Swaps in a minibinder against a CopG domain protein

The target was the ribbon-helix-helix protein CopG domain-containing protein.

Target sequence: MTEVAVSTRISRDTKALVEDLMREERIDRSAALRKLLHLGVDEYRRRKALDALAAGRVSFGEAAEIAGLTLWEFRELVKDRKVRWVAGGVVEDVKRGLGGR

Starting binder: MSLIEELRRLLEELKREVRRGRRGREIREIVRELFAALRELMRGAPPANLLEMMDQMYDEFEEAVKNGNEEKEEEKAIEIMAFAEELLEALEDA

Modelled complex:
Amino acid sequence: MTEVAVSTRISRDTKALVEDLMREERIDRSAALRKLLHLGVDEYRRRKALDALAAGRVSFGEAAEIAGLTLWEFRELVKDRKVRWVAGGVVEDVKRGLGGR
Amino acid sequence: MSLIEELRRLLEELKREVRRGRRGREIREIVRELFAALRELMRGAPPANLLEMMDQMYDEFEEAVKNGNEEKEEEKAIEIMAFAEELLEALEDA
């Protein structure tokens, strides 16, 4: 058994959203909470990976591992989120070189 | 054909072949041509850390080819492709 029980308190607004999800997808409360937690964990990993990539702290491949995505999926994420990971100063230097041709 | 147009064409070709799961000499030739075009683009004195990053990606790709590590080879090809795409897009936006 690899699952654990966790408990916490949530706001009434959050409870209402959980209940909306239960109704919309016809799932019980535990399933709705698990779904929302998995979505949050996925988003947290993706944000962490994109921040590290943009800051130059990790390679592209390392960032994909942090995000829990294949390299192809991570490439799509980077494009969708419009994350710049090649610094703007680089762009100006390249343009200067092209202009000298 | 301009260097930018050549980069765009090579990127689309590489994307197509990677999506198809193509392996071997054809992918390697596209990657090598793409890297040569990237090096030419950088001839105008880019920041040293960018050149180091580019050269390291390429060296790792060629090492994977030498070692017969097909998984690593594909990973590095995708990484080189993503870098070229980002650079091309940034140049078009600037």

All structures and binding changes here reflect a prediction model's assessment of each variant's interface, and none was measured.

1. For the variant with aspartate in place of the binder's Glu79, predicted binding deteriorated. Glu79, on helix 4, had rested against the target's Phe60, and the variant could not be placed reliably on the target. Aspartate has the same charge but is one carbon shorter, so lost reach may have mattered in this starting design, which remained the working design.

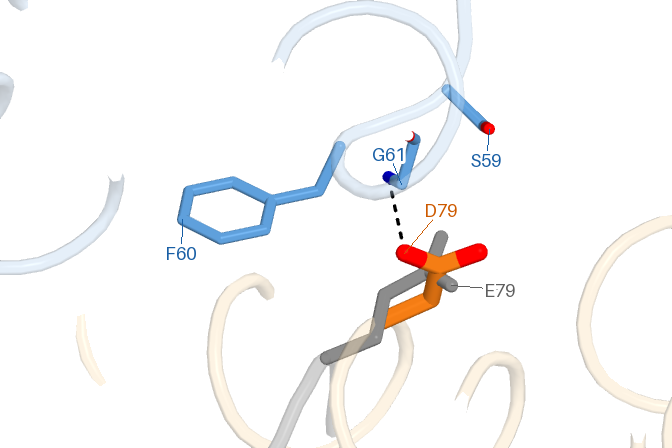
Aspartate in place of Glu79 near the target's Ser59, Phe60 and Gly61, with the old side chain gray, the new one orange and target residues blue. In every panel, a dashed line is a polar contact in that particular model; some don't hold up in repeat predictions, and the text doesn't count them.

2. With glutamine in place of Met53 and aspartate again in place of Glu79, the predicted binding verdict was a decline. Met53, on helix 3, had no consistent contact with the target, and the complex was again uncertain. Aspartate alone had done the same, so this round said little about glutamine. Neither swap was kept.

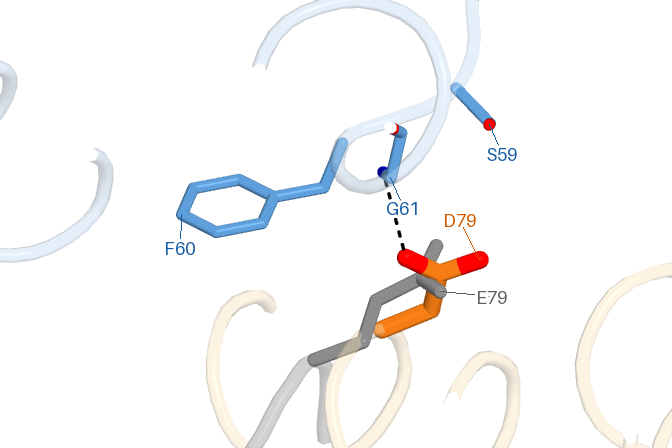
Aspartate in place of Glu79, beside the target's Ser59, Phe60 and Gly61.

3. Given valine in place of Pro46 and isoleucine in place of Met57, the binder was expected to bind much as before. Neither original residue had held a steady contact. In its loop, Val46 only grazed the target's Val90, Asp93 and Val94, while Ile57 on helix 3 stayed uninvolved. Packing shifted elsewhere without apparent benefit, and both swaps were dropped.

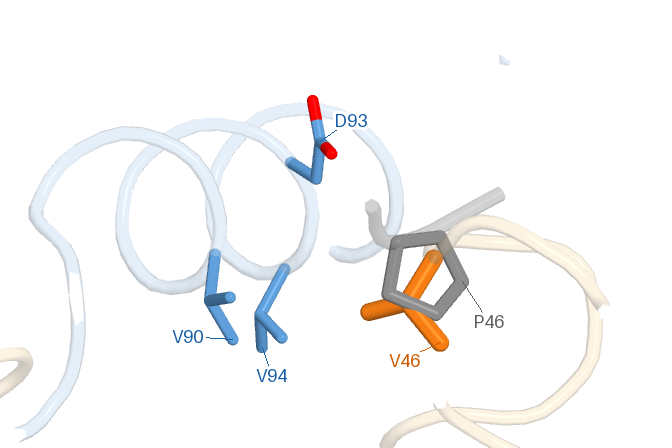
Valine in place of Pro46, with the target's Val90, Asp93 and Val94.

4. Valine in place of Leu41, glutamate in place of Met42, arginine in place of Glu85 and serine in place of Leu91 were together likely very detrimental to binding. Leu41, Met42 and Leu91 had all covered the target's Val94, and Glu85 had formed a salt bridge with the target's Arg75. No dependable complex emerged. Lost hydrophobic cover and a reversed charge were both plausible causes, and the set was discarded.

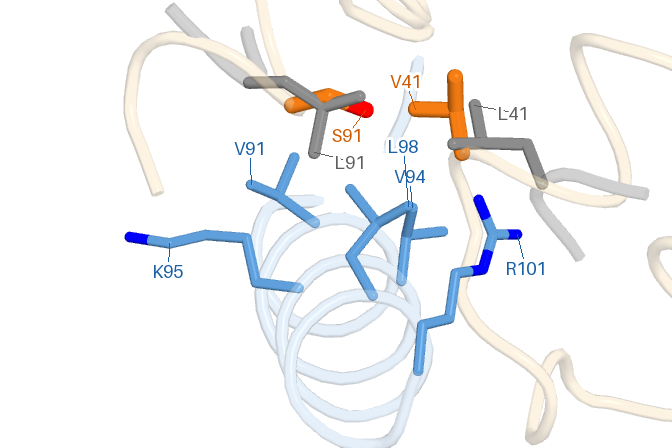
Valine in place of Leu41 and serine in place of Leu91, laid onto the earlier pose near the target's Val91, Val94, Lys95 and Leu98.

5. With glutamine in place of Leu87, the binder likely ranked far below the working design. This helix 4 leucine had only brushed the target's Val90 and Val94, yet without it the binding position became uncertain. Such light contact hardly explained so large a loss. Perhaps a polar amide was costly among nonpolar neighbours, or the leucine supported the binder's own fold. Leu87 stayed.

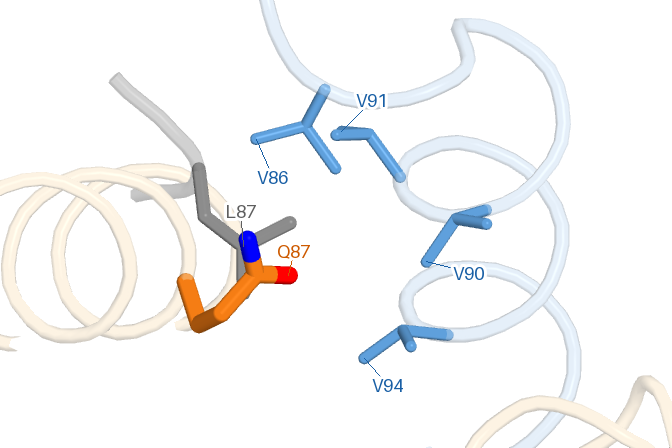
Glutamine in place of Leu87, with the target's Val86, Val90, Val91 and Val94.

6. Glutamine in place of Glu40 gave no real change in predicted binding. Glu40, on helix 2, had shared a backbone hydrogen bond with Arg101, the target's last residue, whereas Gln40 made no lasting contact. Chain ends are often mobile, which may be why that bond seemed dispensable. The swap was not adopted.

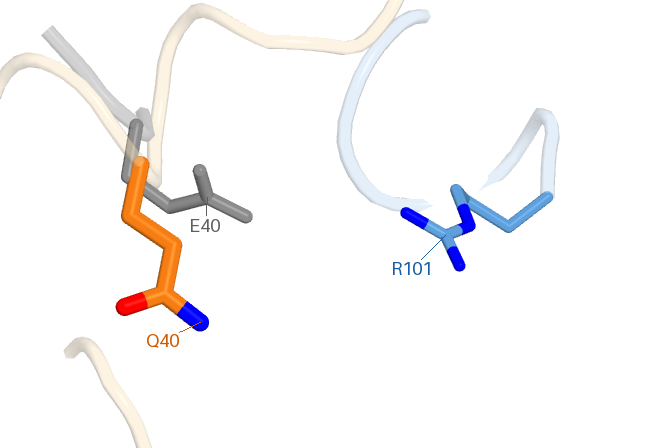
Glutamine in place of Glu40, near the target's Arg101.

7. For the variant with arginine in place of Leu50, phenylalanine in place of Met81, tyrosine in place of Phe83 and glutamine in place of Glu86, binding probably improved. Arg50, on helix 3, kept the leucine's contact with the target's Val90, reached Gly89 and formed a salt bridge with the target's Asp93. On helix 4, Phe81 still lay against the target's Trp72 and Arg75, and Tyr83 against Trp85 and Val86.

Glu86 had formed a salt bridge with the target's Arg84 and hydrogen-bonded to the Trp85 backbone. Gln86 gave up the salt bridge but bonded to the backbone of Val83, Trp85 and Val86. An amide can both donate and accept hydrogen bonds, which suits an exposed loop backbone. No swap could be credited alone, and all four entered the working design.

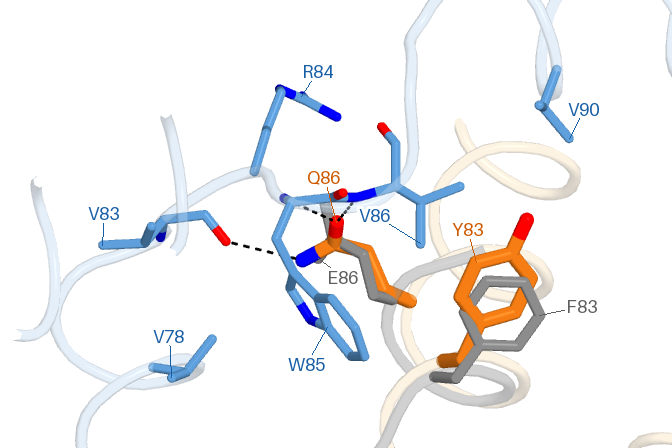
Glutamine in place of Glu86 and tyrosine in place of Phe83, along the target's Val83, Arg84, Trp85 and Val86.

8. For isoleucine in place of Leu41, aspartate in place of Ile78, tyrosine in place of Phe81 and glycine in place of Glu85, the computed verdict was much worse binding. Leu41 had touched the target's Val94 and Leu98, Ile78 and Phe81 had flanked its Trp72, and Glu85 had paired with its Arg75 and Lys79. The variant found no convincing position. A charge against a nonpolar patch or a helix-loosening glycine could each have contributed, and nothing was kept.

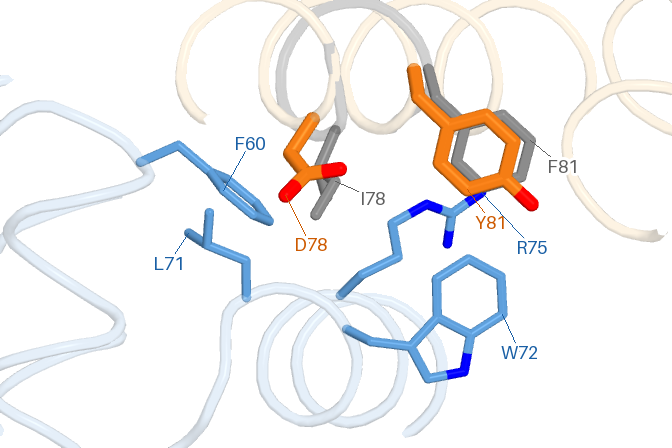
Aspartate in place of Ile78 and tyrosine in place of Phe81, with the target's Phe60, Leu71, Trp72 and Arg75.

9. Carrying glutamine in place of Glu75, arginine in place of Glu79, serine in place of Gln86 and glutamate in place of Leu91, the binder was predicted to bind far less readily. These swaps spanned helix 4, whose original residues had met the target from Phe60 and Gly61 across to Val94 and Lys95. The complex became uncertain. Serine was probably too short for glutamine's backbone bonds, and glutamate a poor partner for the target's Val94, though neither was isolated. The working design stood.

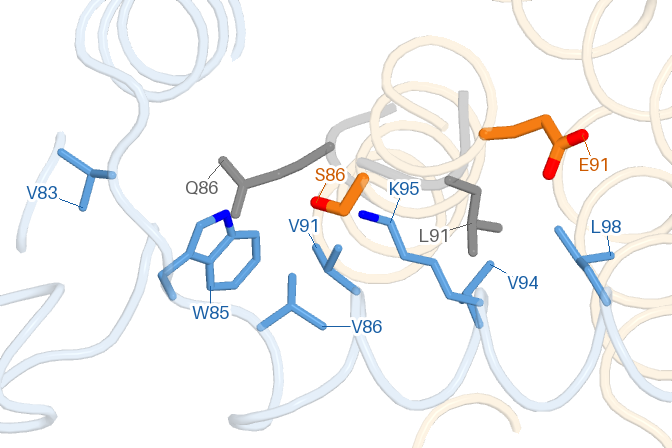
Serine in place of Gln86 and glutamate in place of Leu91, with the target's Val83, Trp85, Val86, Val94 and Lys95.

10. Phenylalanine in place of Ile78 was likely beneficial for binding. The isoleucine had touched the target's Leu71 and Trp72, and the ring kept both while extending to Phe60 and Arg75. A broad, flat side chain seemed to fill this largely nonpolar patch more completely. The binder's Glu85 lost its salt bridge with the target's Lys79, apparently an affordable price. This single swap was carried forward.

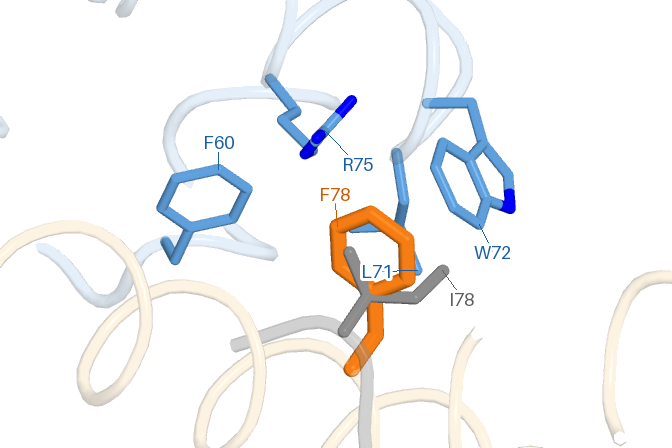
Phenylalanine in place of Ile78, among the target's Phe60, Leu71, Trp72 and Arg75.

11. With arginine in place of Phe81, the binder likely ranked below the working design. The ring had pressed against the target's Trp72 and Arg75. Arg81 lost that packing and put a positive charge near Arg75, while the binder's Glu89 lost its salt bridge with the target's Lys79. Poorer packing and repulsion were both reasonable explanations, and Phe81 stayed.

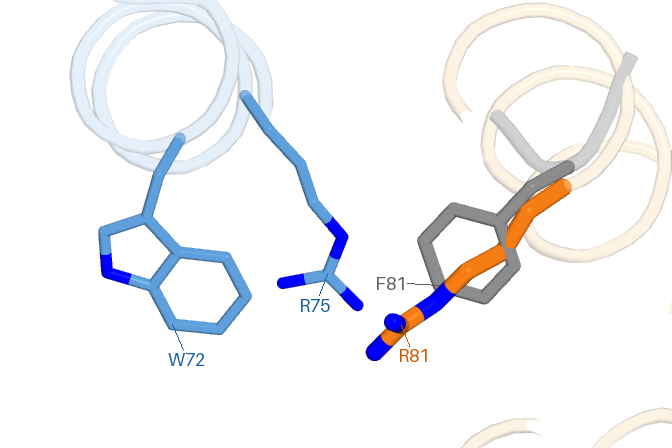
Arginine in place of Phe81, beside the target's Trp72 and Arg75.

12. Aspartate in place of Glu79 together with leucine in place of Ala90 gave a better predicted binder. Asp79 lost the contact with the target's Phe60 but kept the hydrogen bond that Glu79 had by then formed with the Gly61 backbone. Leu90, on helix 4, retained alanine's contact with the target's Val91 and also reached Arg84.

The same aspartate had fared poorly in rounds 1 and 2. Leucine's added packing may have outweighed a cost, or Phe78, now covering the target's Phe60, may have made the shorter side chain acceptable. The two swaps were not separated, and both joined the working design.

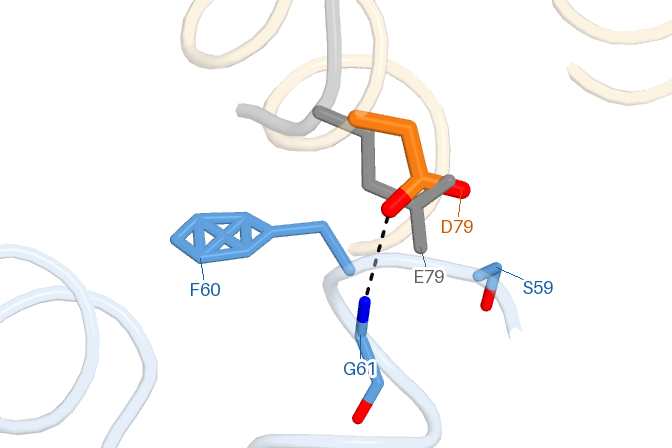
Aspartate in place of Glu79, with the target's Ser59, Phe60 and Gly61.

13. For the variant with phenylalanine in place of Met42, binding probably persisted unchanged. This helix 2 methionine had been touching the target's Val90, and the ring touched Val94 as well. Unlike in round 10, extra aromatic contact brought no evident gain, perhaps because the binder's Leu41 and Leu91 already covered that valine. Met42 was retained.

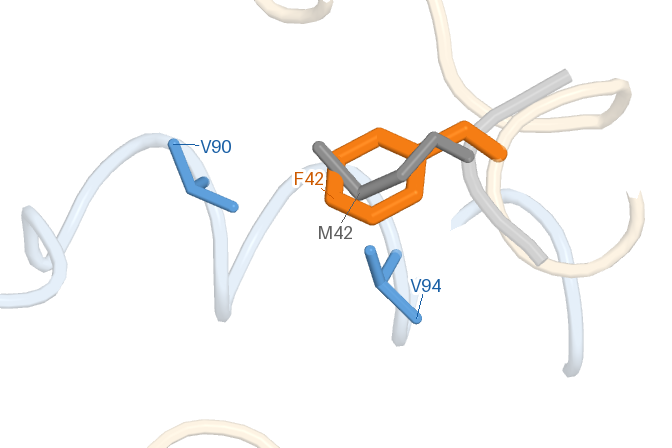
Phenylalanine in place of Met42, near the target's Val90 and Val94.

14. With glutamate in place of Lys15, the predicted binding verdict was steady. Lys15, on helix 1, had sat near the like charge of the target's Arg75, whereas Glu15 formed a salt bridge with it and leaned on Trp72. However, the binder's Arg19 now also approached those residues, possibly restoring the repulsion. Exposed salt bridges also often add little, because water competes for both partners. The swap was set aside.

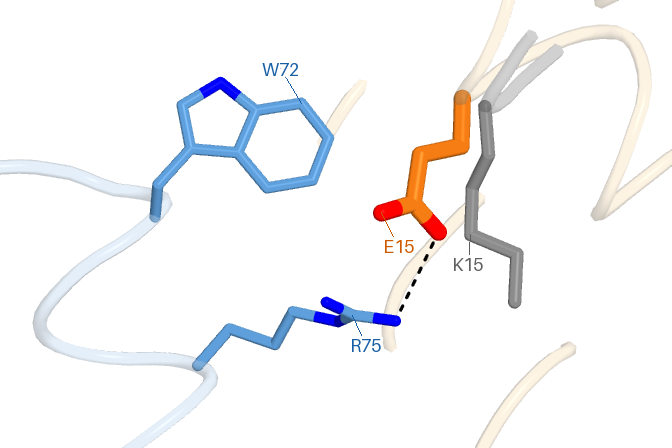
Glutamate in place of Lys15, with the target's Trp72 and Arg75.

15. Given valine in place of Leu41, the binder was expected to bind about as before. Leucine had packed against the target's Val94 and Leu98, while valine just skimmed Val94. That packing therefore seemed expendable here, which suggested that the other swaps had mattered more in round 4, although the background differed. Leu41 remained.

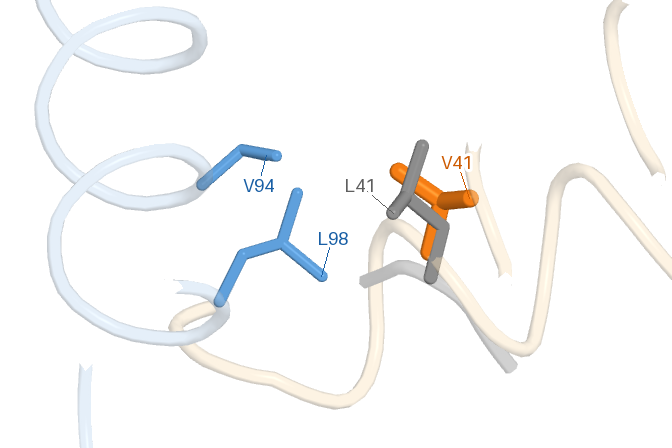
Valine in place of Leu41, near the target's Val94 and Leu98.

16. Methionine in place of Asp79 with glutamate in place of Gln86 was likely very detrimental to binding. Met79 could not make aspartate's hydrogen bond to the target's Gly61 and made only glancing contact there and at Ser59. Glu86 still rested on the target's Trp85 and Val86 but lost glutamine's backbone bonds, without regaining the salt bridge to Arg84. This suggested that bonds to the target's backbone mattered, though the two losses could not be weighed separately. Both swaps were dropped.

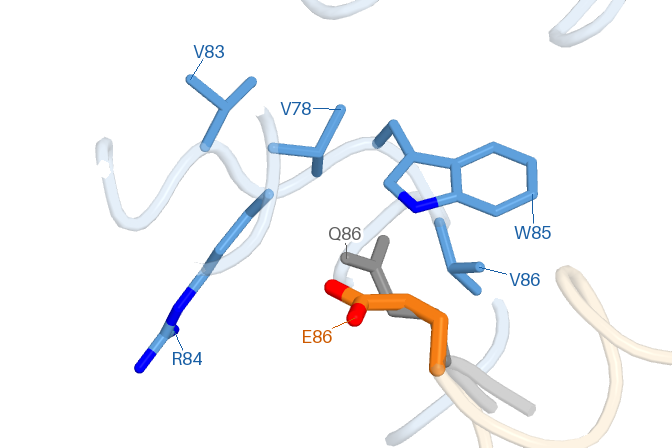
Glutamate in place of Gln86, along the target's Val83, Arg84, Trp85 and Val86.

17. With arginine in place of Glu75, tyrosine in place of Phe78, asparagine in place of Asp79 and glutamate in place of Leu91, the binder likely ranked far below the working design. Glu75 and Asp79 had met the target's Gly61, Phe78 had filled the patch around its Trp72, and Leu91 had lain on its Val94 and Lys95. No reliable complex was obtained. A buried hydroxyl, altered charges near Gly61 or the loss of Leu91 might each have been responsible, and none was kept.

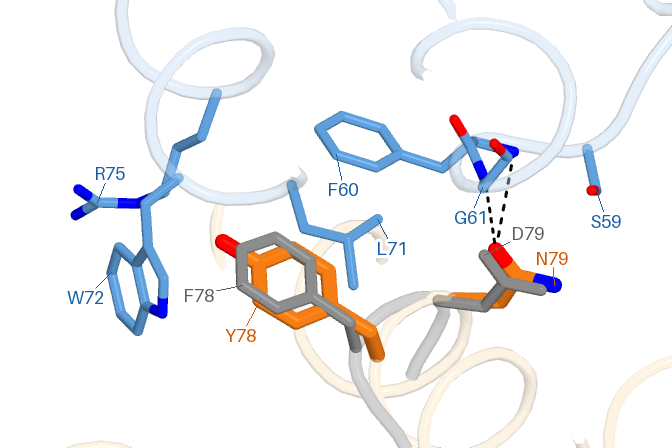
Tyrosine in place of Phe78 and asparagine in place of Asp79, with the target's Phe60, Gly61, Leu71, Trp72 and Arg75.

18. Glycine in place of Arg16 and glutamate in place of the binder's Asp93 gave no appreciable change in predicted binding. Position 16, on helix 1, had no regular contact with the target before or after. The longer Glu93, near the end of helix 4, came only lightly against the target's Arg84 and Lys95. Both positions appeared peripheral, and neither swap was adopted.

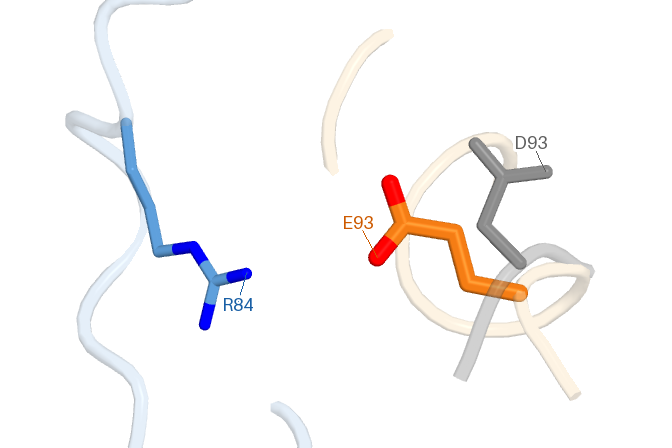
Glutamate in place of the binder's Asp93, near the target's Arg84.

The best design overall was the working design from round 12, carrying Arg50, Phe78, Asp79, Phe81, Tyr83, Gln86 and Leu90. Its interface was modelled with confidence, and its predicted binding was far better than the starting binder's.

Final binder: MSLIEELRRLLEELKREVRRGRRGREIREIVRELFAALRELMRGAPPANRLEMMDQMYDEFEEAVKNGNEEKEEEKAFDIFAYAEQLLELLEDA

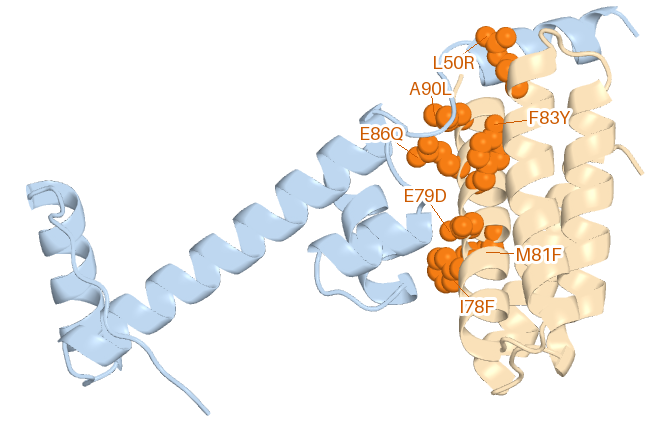
The whole final complex, with the target pale blue, the binder pale orange and the side chains that differ from the start as orange spheres.

For this target, the predictions favored an interface carried mainly by the binder's helix 4. At one end, they favored phenylalanine at 78 and 81 against the patch formed by the target's Phe60, Leu71, Trp72 and Arg75, with Phe78 the only gain traced to a single swap. In the middle, they favored an aromatic ring at 83 against the target's Trp85 and Val86, and glutamine at 86 bonding to that loop's backbone. At the other end, they favored leucines at 87, 90 and 91 over the target's Val91 and Val94.

Around this core, the preferred design had an acidic residue at 79 bonding to the target's Gly61 backbone, Glu85 and Glu89 facing the target's Arg75 and Lys79, and Arg50 facing the target's Asp93. Evidence for these, as for positions 83, 86, 90 and 91, came largely from combined swaps or modelled contacts.

The predictions most directly disfavored arginine at 81 and glutamine at 87. Less certainly, they argued against polar or charged side chains at 78 and 91, and against giving up the backbone bonds from 79 and 86. The swaps tried alone at 15, 40, 41 and 42 made little predicted difference, so an added contact there was not in itself a sign of a better design.